Scientist: The surface this nanobody covers on an actinomycete thioredoxin takes in a tryptophan-bearing loop, an acidic stretch leading into a short helix, and a largely nonpolar loop beyond it.

The target is MSNARDVTAETFDTEVLQSSKPVVVDFWADWCRPCLAFAPILDQLASDHSDKINLVKVDTEAEPQLAAKYGIMALPTLKVFVNGEVVNSLSGLRSKAALETELAGILS

The starting binder, numbered sequentially rather than by an antibody scheme, is EVQLVESGGGQVETGGSLRLSCQASGSIYGIGAAAWFRQRPGKEREFVATISRSGDSTTYGSSVKGRFTISRDNAKSTVYLQMNSLKPEDTAVYYCYALLGYLFSWGQGTQVTVSS

Predicted starting complex, target first:
């Protein structure tokens, strides 16, 4: 179970694009086993770096238009937003350590 | 391996109707959540409609609400877009975007041309 806040097409602008902190957006689906395995890893990452990033999630079964808008081609995919712009895109399950390496620019 | 194929486009007069189809080929499981987008000449690709995997939840862009209906037939692994009361501004390439397993795919598009 993910503790990340659900974001929809209606809330995306305010929760993601207008955020003053970097936002890690988890594009996922509840039947996607790699997505479910990723959730606790992302929760730990967000907890450990709560002063640096916000974590939210987009249910791609509910919001396929958001998935399309941001070019999601595989689940899970992370899109990292800074000042309303995508600065990183990471497809696939990976460890917390791998994420910290990939995201070092926003976590330091 | 798995592809989405759009069909049903063509030329139609203002006020007419067309029905687009988007069929998954090579998928063991069929189509998950799906959406239609369109790209008008000189414009960015824009949202038209969505449908949930079950078909119970649909949404529409404001410019097509009330005129277009998205639907699906899961036995045929097909999503449809019924387009009624067509206008010249509906002229575009229409694209299907859908979840197939853990992968999203775009179709190659089908042209709809609405003449005066």
């Amino acid at each position: 179970m993910s503790n990340a806040r659900d974001v929809t097409a209606e809330t995306f602008d305010t929760e993601v694009l207008q955020s003053s902190k970097p936002v890690v957006v988890d594009f996922w689906a509840d039947w996607c086993r790699p997505c479910l395995a990723f959730a606790p890893i992302l929760d730990q990452l967000a907890s450990d770096h709560s002063d640096k990033i916000n974590l939210v999630k987009v249910d791609t079964e509910a919001e396929p238009q958001l998935a399309a808008k941001y070019g999601i081609m595989a689940l899970p995919t992370l899109k990292v937003f800074v000042n309303g712009e995508v600065v990183n895109s990471l497809s696939g399950l990976r460890s917390k350590a791998a994420l910290e390496t990939e995201l070092a620019g926003i976590l330091s | 391996e798995v592809q989405l194929v759009e069909s049903g486009g063509g030329q139609v007069e203002t006020g007419g109707s067309l029905r687009l189809s988007c069929q998954a080929s090579g998928s063991i499981y069929g189509i998950g959540a799906a959406a239609w987008f369109r790209q008008r000449p000189g414009k960015e690709r824009e949202f038209v409609a969505t449908i949930s995997r079950s078909g119970d939840s649909t949404t529409y862009g404001s410019s097509v609400k009330g005129r277009f209906t998205i639907s699906r037939d899961n036995a045929k692994s097909t999503v449809y877009l019924q387009m009624n009361s067509l206008k010249p501004e509906d002229t575009a390439v229409y694209y299907c975007y859908a979840l197939l397993g853990y992968l999203f795919s775009w179709g190659q598009g089908t042209q709809v041309t609405v003449s005066s």

Colleague: Every structure and outcome here is predicted, and nothing rests on measurement. Each variant substitutes binder residues in the working design, the best one so far.

Scientist: Does asparagine in place of Tyr102, in CDR3, increase or decrease binding?

Colleague: Predicted binding is about unchanged, so tyrosine stays. Packing on target Trp31, Cys32 and Pro34 goes, but the backbone hydrogen bond to target Leu75 survives and may matter more.

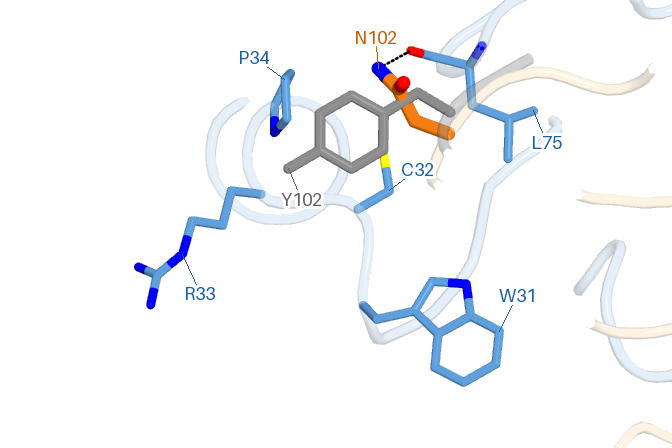
Asparagine in place of Tyr102 near target Trp31 and Leu75, with the old side chain gray, the new orange and target residues blue. Dashes in these pictures mark polar contacts in a single prediction; the text follows the consensus of the predictions, so the two can differ.

Scientist: With serine in place of CDR1's Ala33 and aspartate in place of CDR3's Tyr97, does binding go down?

Colleague: Yes, predicted binding drops sharply, and no reliable complex emerges. Ala33 sat against target Glu61 and Pro64, while Tyr97 hydrogen-bonded to the backbone of target Ala67, Ala68 and Ile72. Either substitution could be responsible.

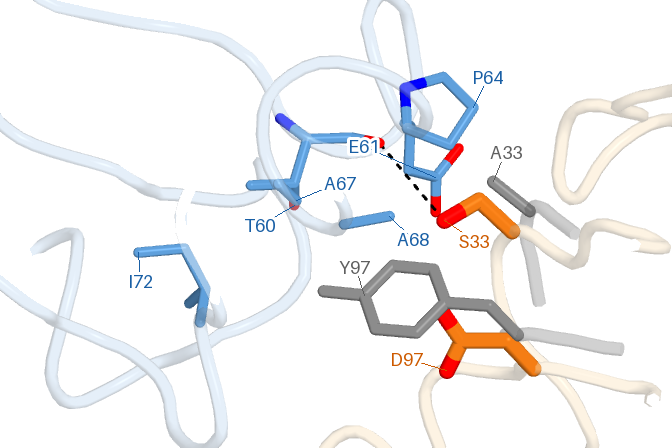
Serine in place of Ala33 and aspartate in place of Tyr97, near target Glu61 and Ala68.

Scientist: Would valine in place of Gly101 and alanine in place of Leu103 give a firmer hold?

Colleague: No, the modelled hold is about the same, and neither is kept. Position 101 only grazes target Trp31 either way, and Leu103's packing on target Ala74 seems dispensable.

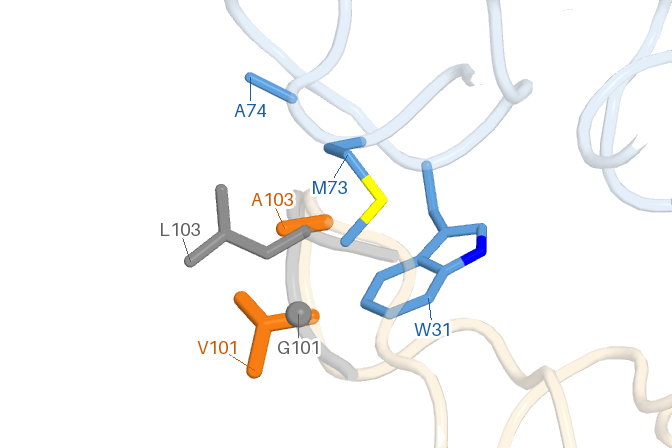
Valine in place of Gly101 and alanine in place of Leu103, near target Trp31 and Ala74.

Scientist: How does leucine in place of Tyr97 rank?

Colleague: Below the working design in predicted binding. Leucine still touches target Ala68 but loses all the hydrogen bonds, suggesting that this exposed backbone wants a polar partner at tyrosine's reach.

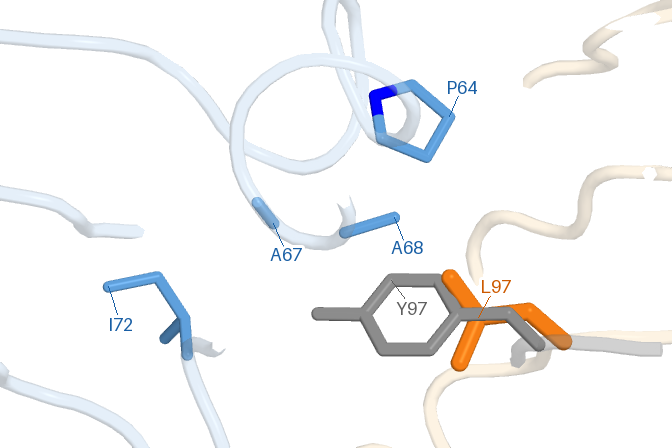
Leucine in place of Tyr97, near target Ala67, Ala68 and Ile72.

Scientist: Good or bad for binding: tyrosine in place of Leu99, in CDR3?

Colleague: Bad, by prediction. Tyrosine keeps leucine's contacts with target Trp31, Glu61 and Leu75 and adds a hydrogen bond to target Thr60. But binder Ala33 loses its backbone bond to Glu61, so the gain may come at its neighbours' expense.

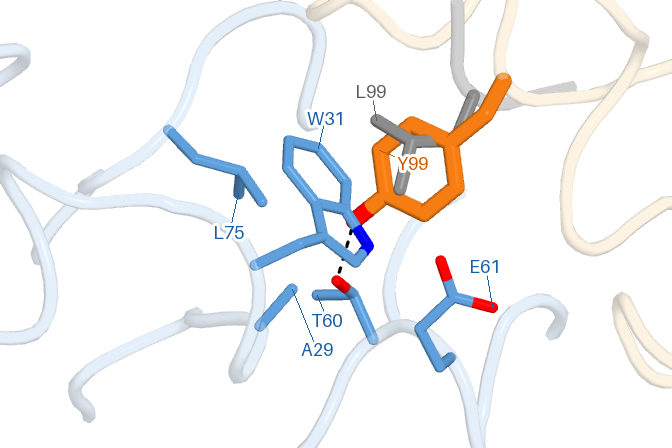
Tyrosine in place of Leu99, near target Trp31, Thr60 and Glu61.

Scientist: Is arginine in place of Ala33, with tyrosine in place of Gly101, a downgrade?

Colleague: Yes, a large predicted downgrade, with no convincing binding arrangement. Alanine lay close against target Glu61 and Pro64, where arginine may not fit, though the tyrosine could contribute.

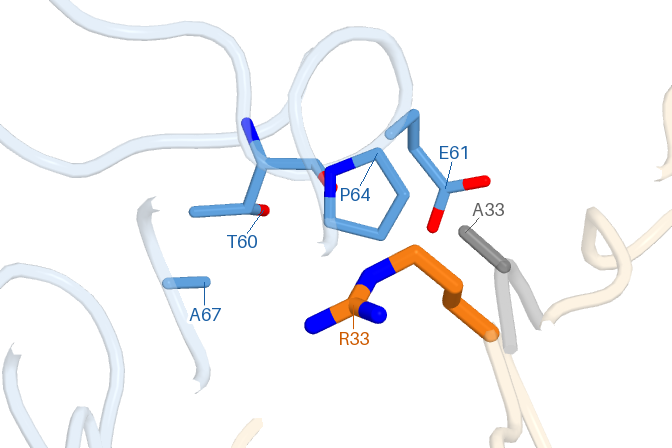
Arginine in place of Ala33, near target Glu61 and Pro64.

Scientist: What is the effect of glutamine in place of Phe104 and tyrosine in place of Ser105?

Colleague: Predicted binding decreases greatly, and the binder's placement becomes uncertain. Ser105 hardly met the target, but Phe104 packed against target Thr60, Ala67, Ile72, Met73 and Leu75. A polar amide probably suits that greasy patch poorly, although it isn't tested alone.

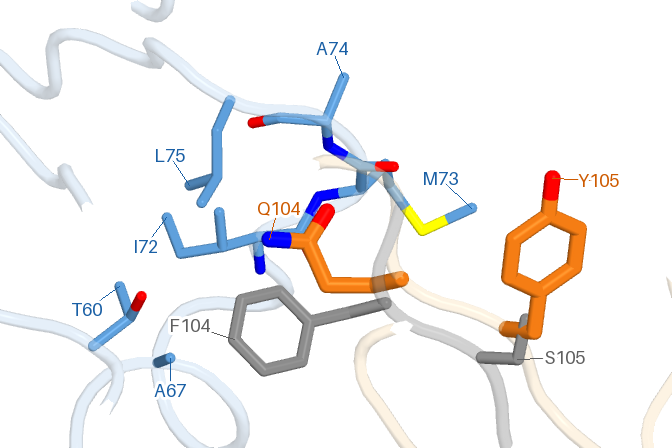
Glutamine in place of Phe104 and tyrosine in place of Ser105, near target Ile72 and Met73.

Scientist: Does binding fall with arginine in place of Tyr97 and serine in place of Gly101?

Colleague: Yes, steeply in the prediction, with no dependable docking. Since Gly101 made so little contact, I suspect the loss of tyrosine's fit against target Ala67 and Ala68.

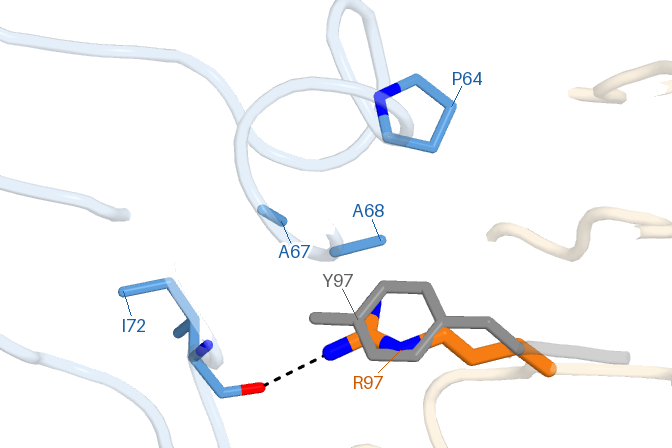
Arginine in place of Tyr97, near target Ala67 and Ala68.

Scientist: Would leucine in place of Phe104 hold the target more firmly?

Colleague: Yes, the predicted hold is firmer, and this becomes the working design. Leucine trades target Thr60 and Ala67 for Ala74 and keeps the backbone bond to target Met73. It remains hydrophobic, but the contacts don't explain the gain.

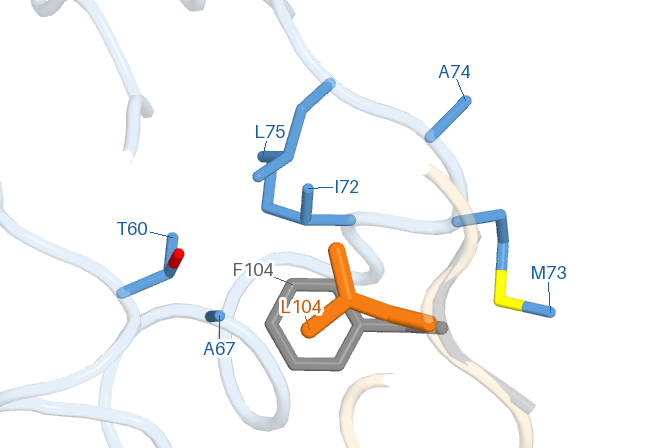
Leucine in place of Phe104, near target Met73, Ala74 and Leu75.

Scientist: Where does arginine in place of Leu103, with phenylalanine in place of Leu104, rank?

Colleague: Above the working design in predicted binding, so both carry forward. Phenylalanine returns to target Thr60 and Ala67, and arginine packs on target Ala74 as leucine did. Only Arg103 now differs from the start, which points to it, though it forms no salt bridge to explain why.

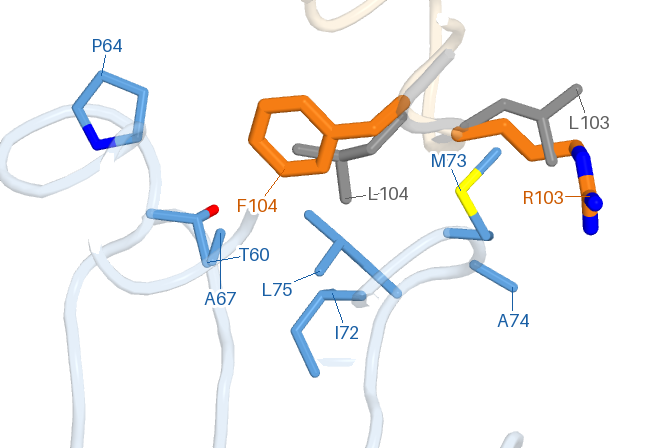
Arginine in place of Leu103 and phenylalanine in place of Leu104, near target Ala67 and Ala74.

Scientist: Good or bad: alanine in place of CDR2's Arg53 and leucine in place of Tyr102?

Colleague: Very bad, as modelled. Leucine keeps tyrosine's contacts, but alanine gives up packing on target Trp31 and the salt bridge to target Glu61, plausibly leaving that acid without a positive partner.

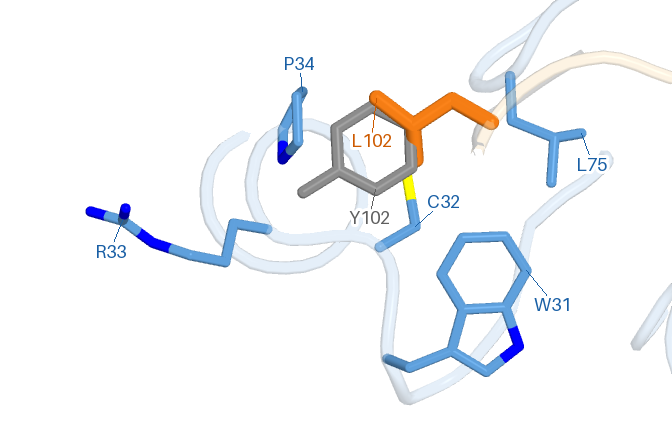
Leucine in place of Tyr102, near target Trp31, Cys32 and Pro34.

Scientist: Is it a downgrade to put glycine in place of Ala33, arginine in place of Ser54 and leucine in place of Tyr102?

Colleague: Yes, a predicted downgrade. Glycine loses the backbone bond to target Glu61, Arg54 finds no lasting partner, and Leu102 preserves the old contacts. The blame can't be divided.

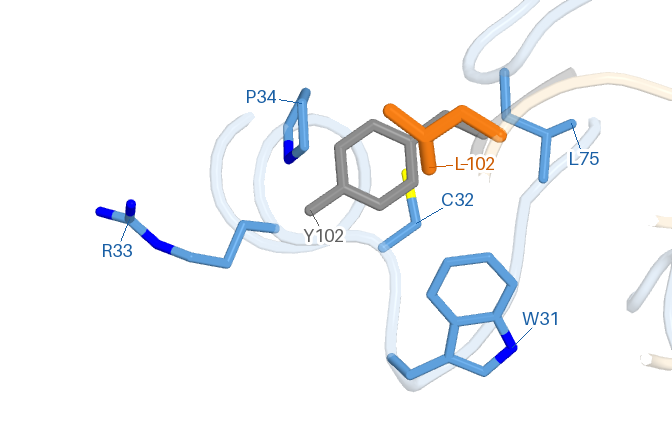
Leucine in place of Tyr102, beside target Trp31 and Leu75.

Scientist: How does binding change with alanine in place of Arg53 and arginine in place of Ser54?

Colleague: It is predicted to decrease. The salt bridge to target Glu61 disappears, and the charge one position along makes no stable contact to replace it.

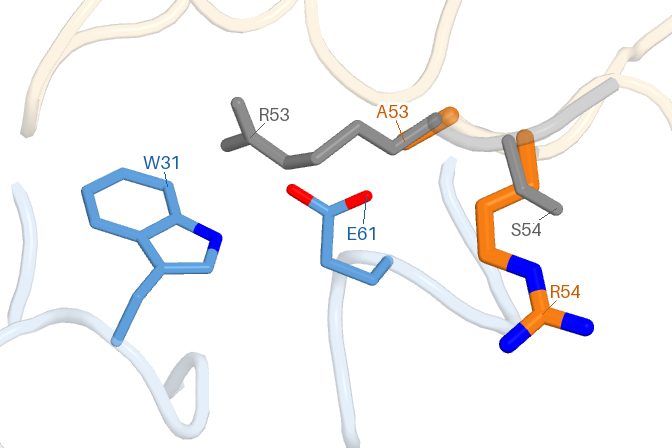
Alanine in place of Arg53 and arginine in place of Ser54, near target Trp31 and Glu61.

Scientist: Does binding drop with arginine in place of both Ser52 and Ser54, and leucine in place of Tyr102?

Colleague: Yes, predicted binding drops. Unlike serine, Arg52 reaches the target, but only to rest on Ala62. Arg54 stays unengaged, so neither charge is paired, and Leu102 lacks tyrosine's contact with target Trp31.

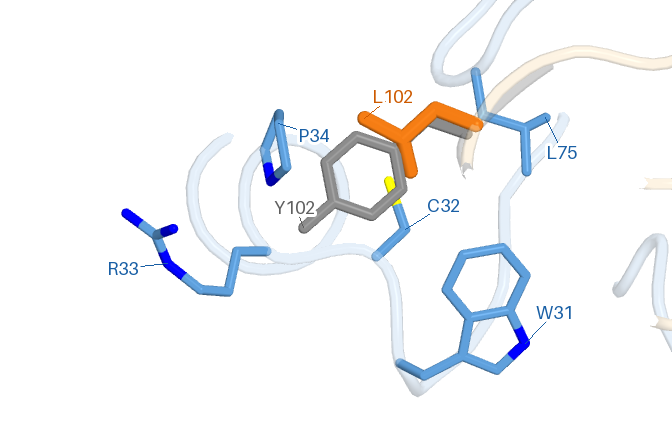
Leucine in place of Tyr102, near target Cys32 and Pro34.

Scientist: Would just arginine in place of Ser54 and leucine in place of Tyr102 hold more firmly?

Colleague: No, far less firmly in the model. Binder Leu99 slips off target Glu61, but both substituted positions keep their contact patterns, leaving so large a fall unexplained.

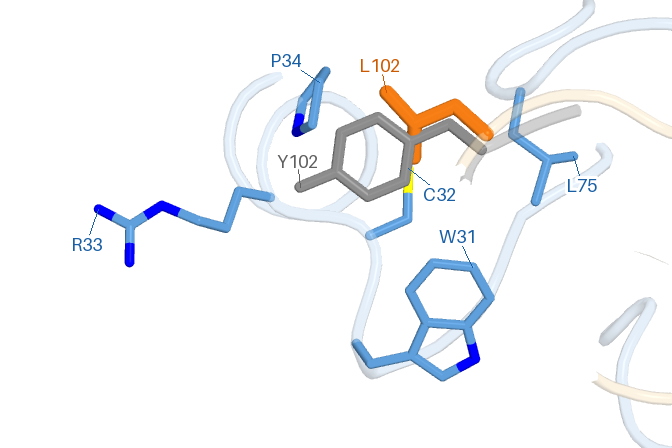
Leucine in place of Tyr102, by target Trp31, Pro34 and Leu75.

Scientist: How would you rank glycine in place of Ala33, arginine in place of Ser52 and leucine in place of Tyr102?

Colleague: Far above the working design in predicted binding, and all three are adopted. Arg52 forms salt bridges with target Asp59 and Glu61, while binder Arg53 gives up its own. Gly33 keeps the backbone bond to Glu61, Leu102 retains tyrosine's contacts, and framework Phe37 and Phe47 gain packing on target Pro64. Glycine may make room for arginine, but no substitution earns the credit alone.

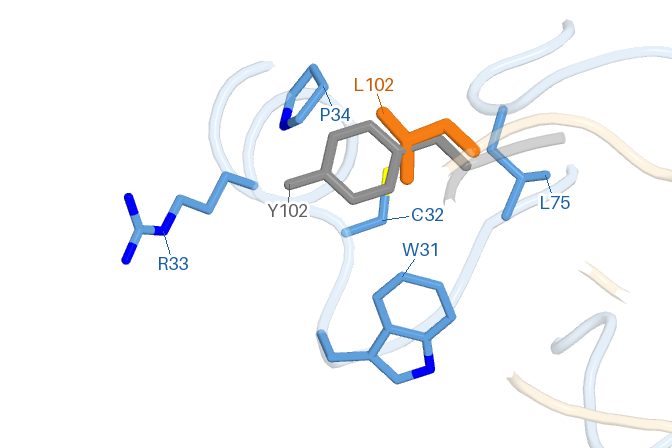
Leucine in place of Tyr102, with target Trp31, Cys32 and Leu75.

Scientist: Good or bad: tyrosine in place of Leu99, glycine in place of Arg103 and tryptophan in place of Phe104?

Colleague: Very bad, the prediction says. Tryptophan hydrogen-bonds to target Thr60 but loses packing on target Ala67, Ile72 and Met73. Tyrosine adds target Ala29, and position 103 remains marginal. Two larger rings may crowd the interface, as binder Thr50 loses its bond to target Glu61's backbone.

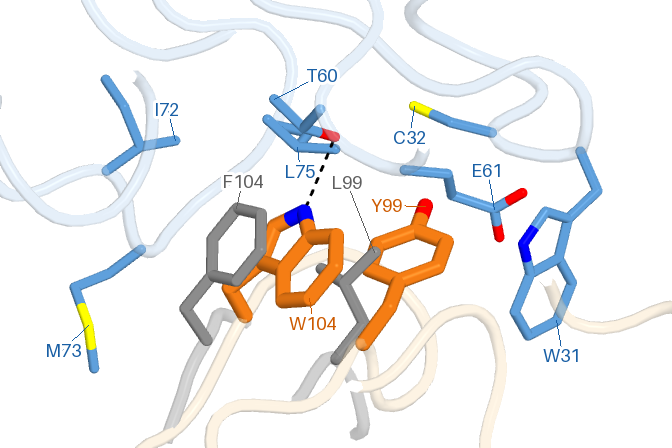
Tyrosine in place of Leu99 and tryptophan in place of Phe104, near target Trp31 and Thr60.

Scientist: Is arginine in place of Gly33 a downgrade?

Colleague: Yes, a severe predicted one, yielding no trustworthy complex. Glycine bonded to target Glu61 through its backbone, and there is probably no room for a long side chain, even one of complementary charge.

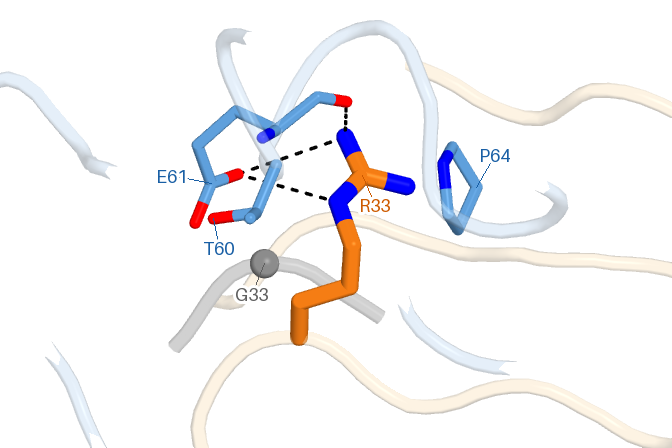
Arginine in place of Gly33, near target Glu61 and Pro64.

Scientist: Does lysine in place of Leu99 raise or lower binding?

Colleague: It lowers predicted binding greatly. Lysine gains a salt bridge to target Glu61 and a bond to target Thr60's backbone, but leaves target Leu75, and binder Arg52 loses its bridge to Glu61. The two positive charges may compete.

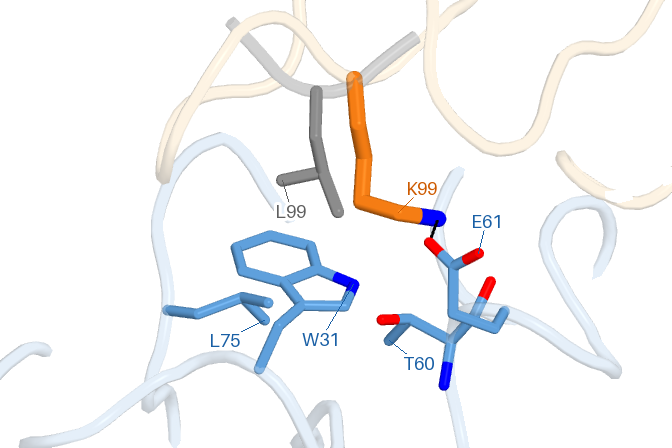
Lysine in place of Leu99, near target Thr60, Glu61 and Leu75.

Scientist: Which design comes out best overall?

Colleague: The one with Gly33, Arg52, Leu102 and Arg103, confidently modelled and predicted to bind far better than the start: EVQLVESGGGQVETGGSLRLSCQASGSIYGIGGAAWFRQRPGKEREFVATIRRSGDSTTYGSSVKGRFTISRDNAKSTVYLQMNSLKPEDTAVYYCYALLGLRFSWGQGTQVTVSS

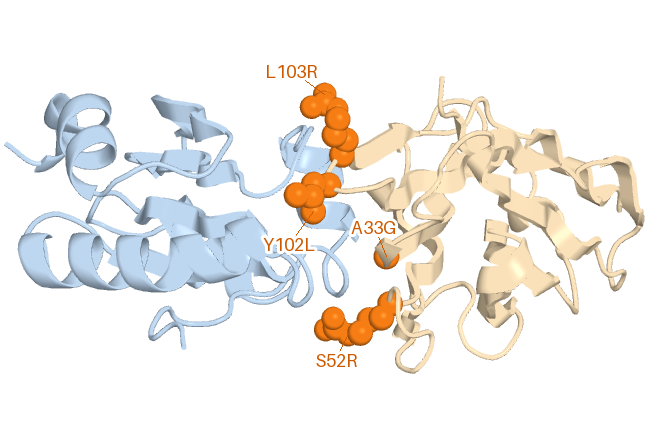
The final complex, with the target pale blue, the binder pale orange and side chains that differ from the start as orange spheres.

Scientist: So what does this target want?

Colleague: The predictions favor a well-placed arginine at its acidic Asp59 and Glu61, best supplied by binder position 52 alongside glycine at 33, with Arg53 against target Trp31. They favor tyrosine at 97 and the framework aromatics along the target's short helix, leucine at 99 against target Trp31 and Leu75, and phenylalanine or leucine at 104 on the nonpolar patch. Binder positions 102 and 104 also anchor CDR3 through backbone bonds to target Leu75 and Met73. The side chain at 102 seems more negotiable, and arginine is favored at 103 for unclear reasons.

They argue against bulk at binder position 33, tyrosine or lysine at 99, and replacing Tyr97. Variants with arginine at 54, alanine at 53, or glutamine or tryptophan at 104 also fare poorly, though always alongside other substitutions. Above all, they disfavor adding a polar contact that displaces existing ones around target Glu61.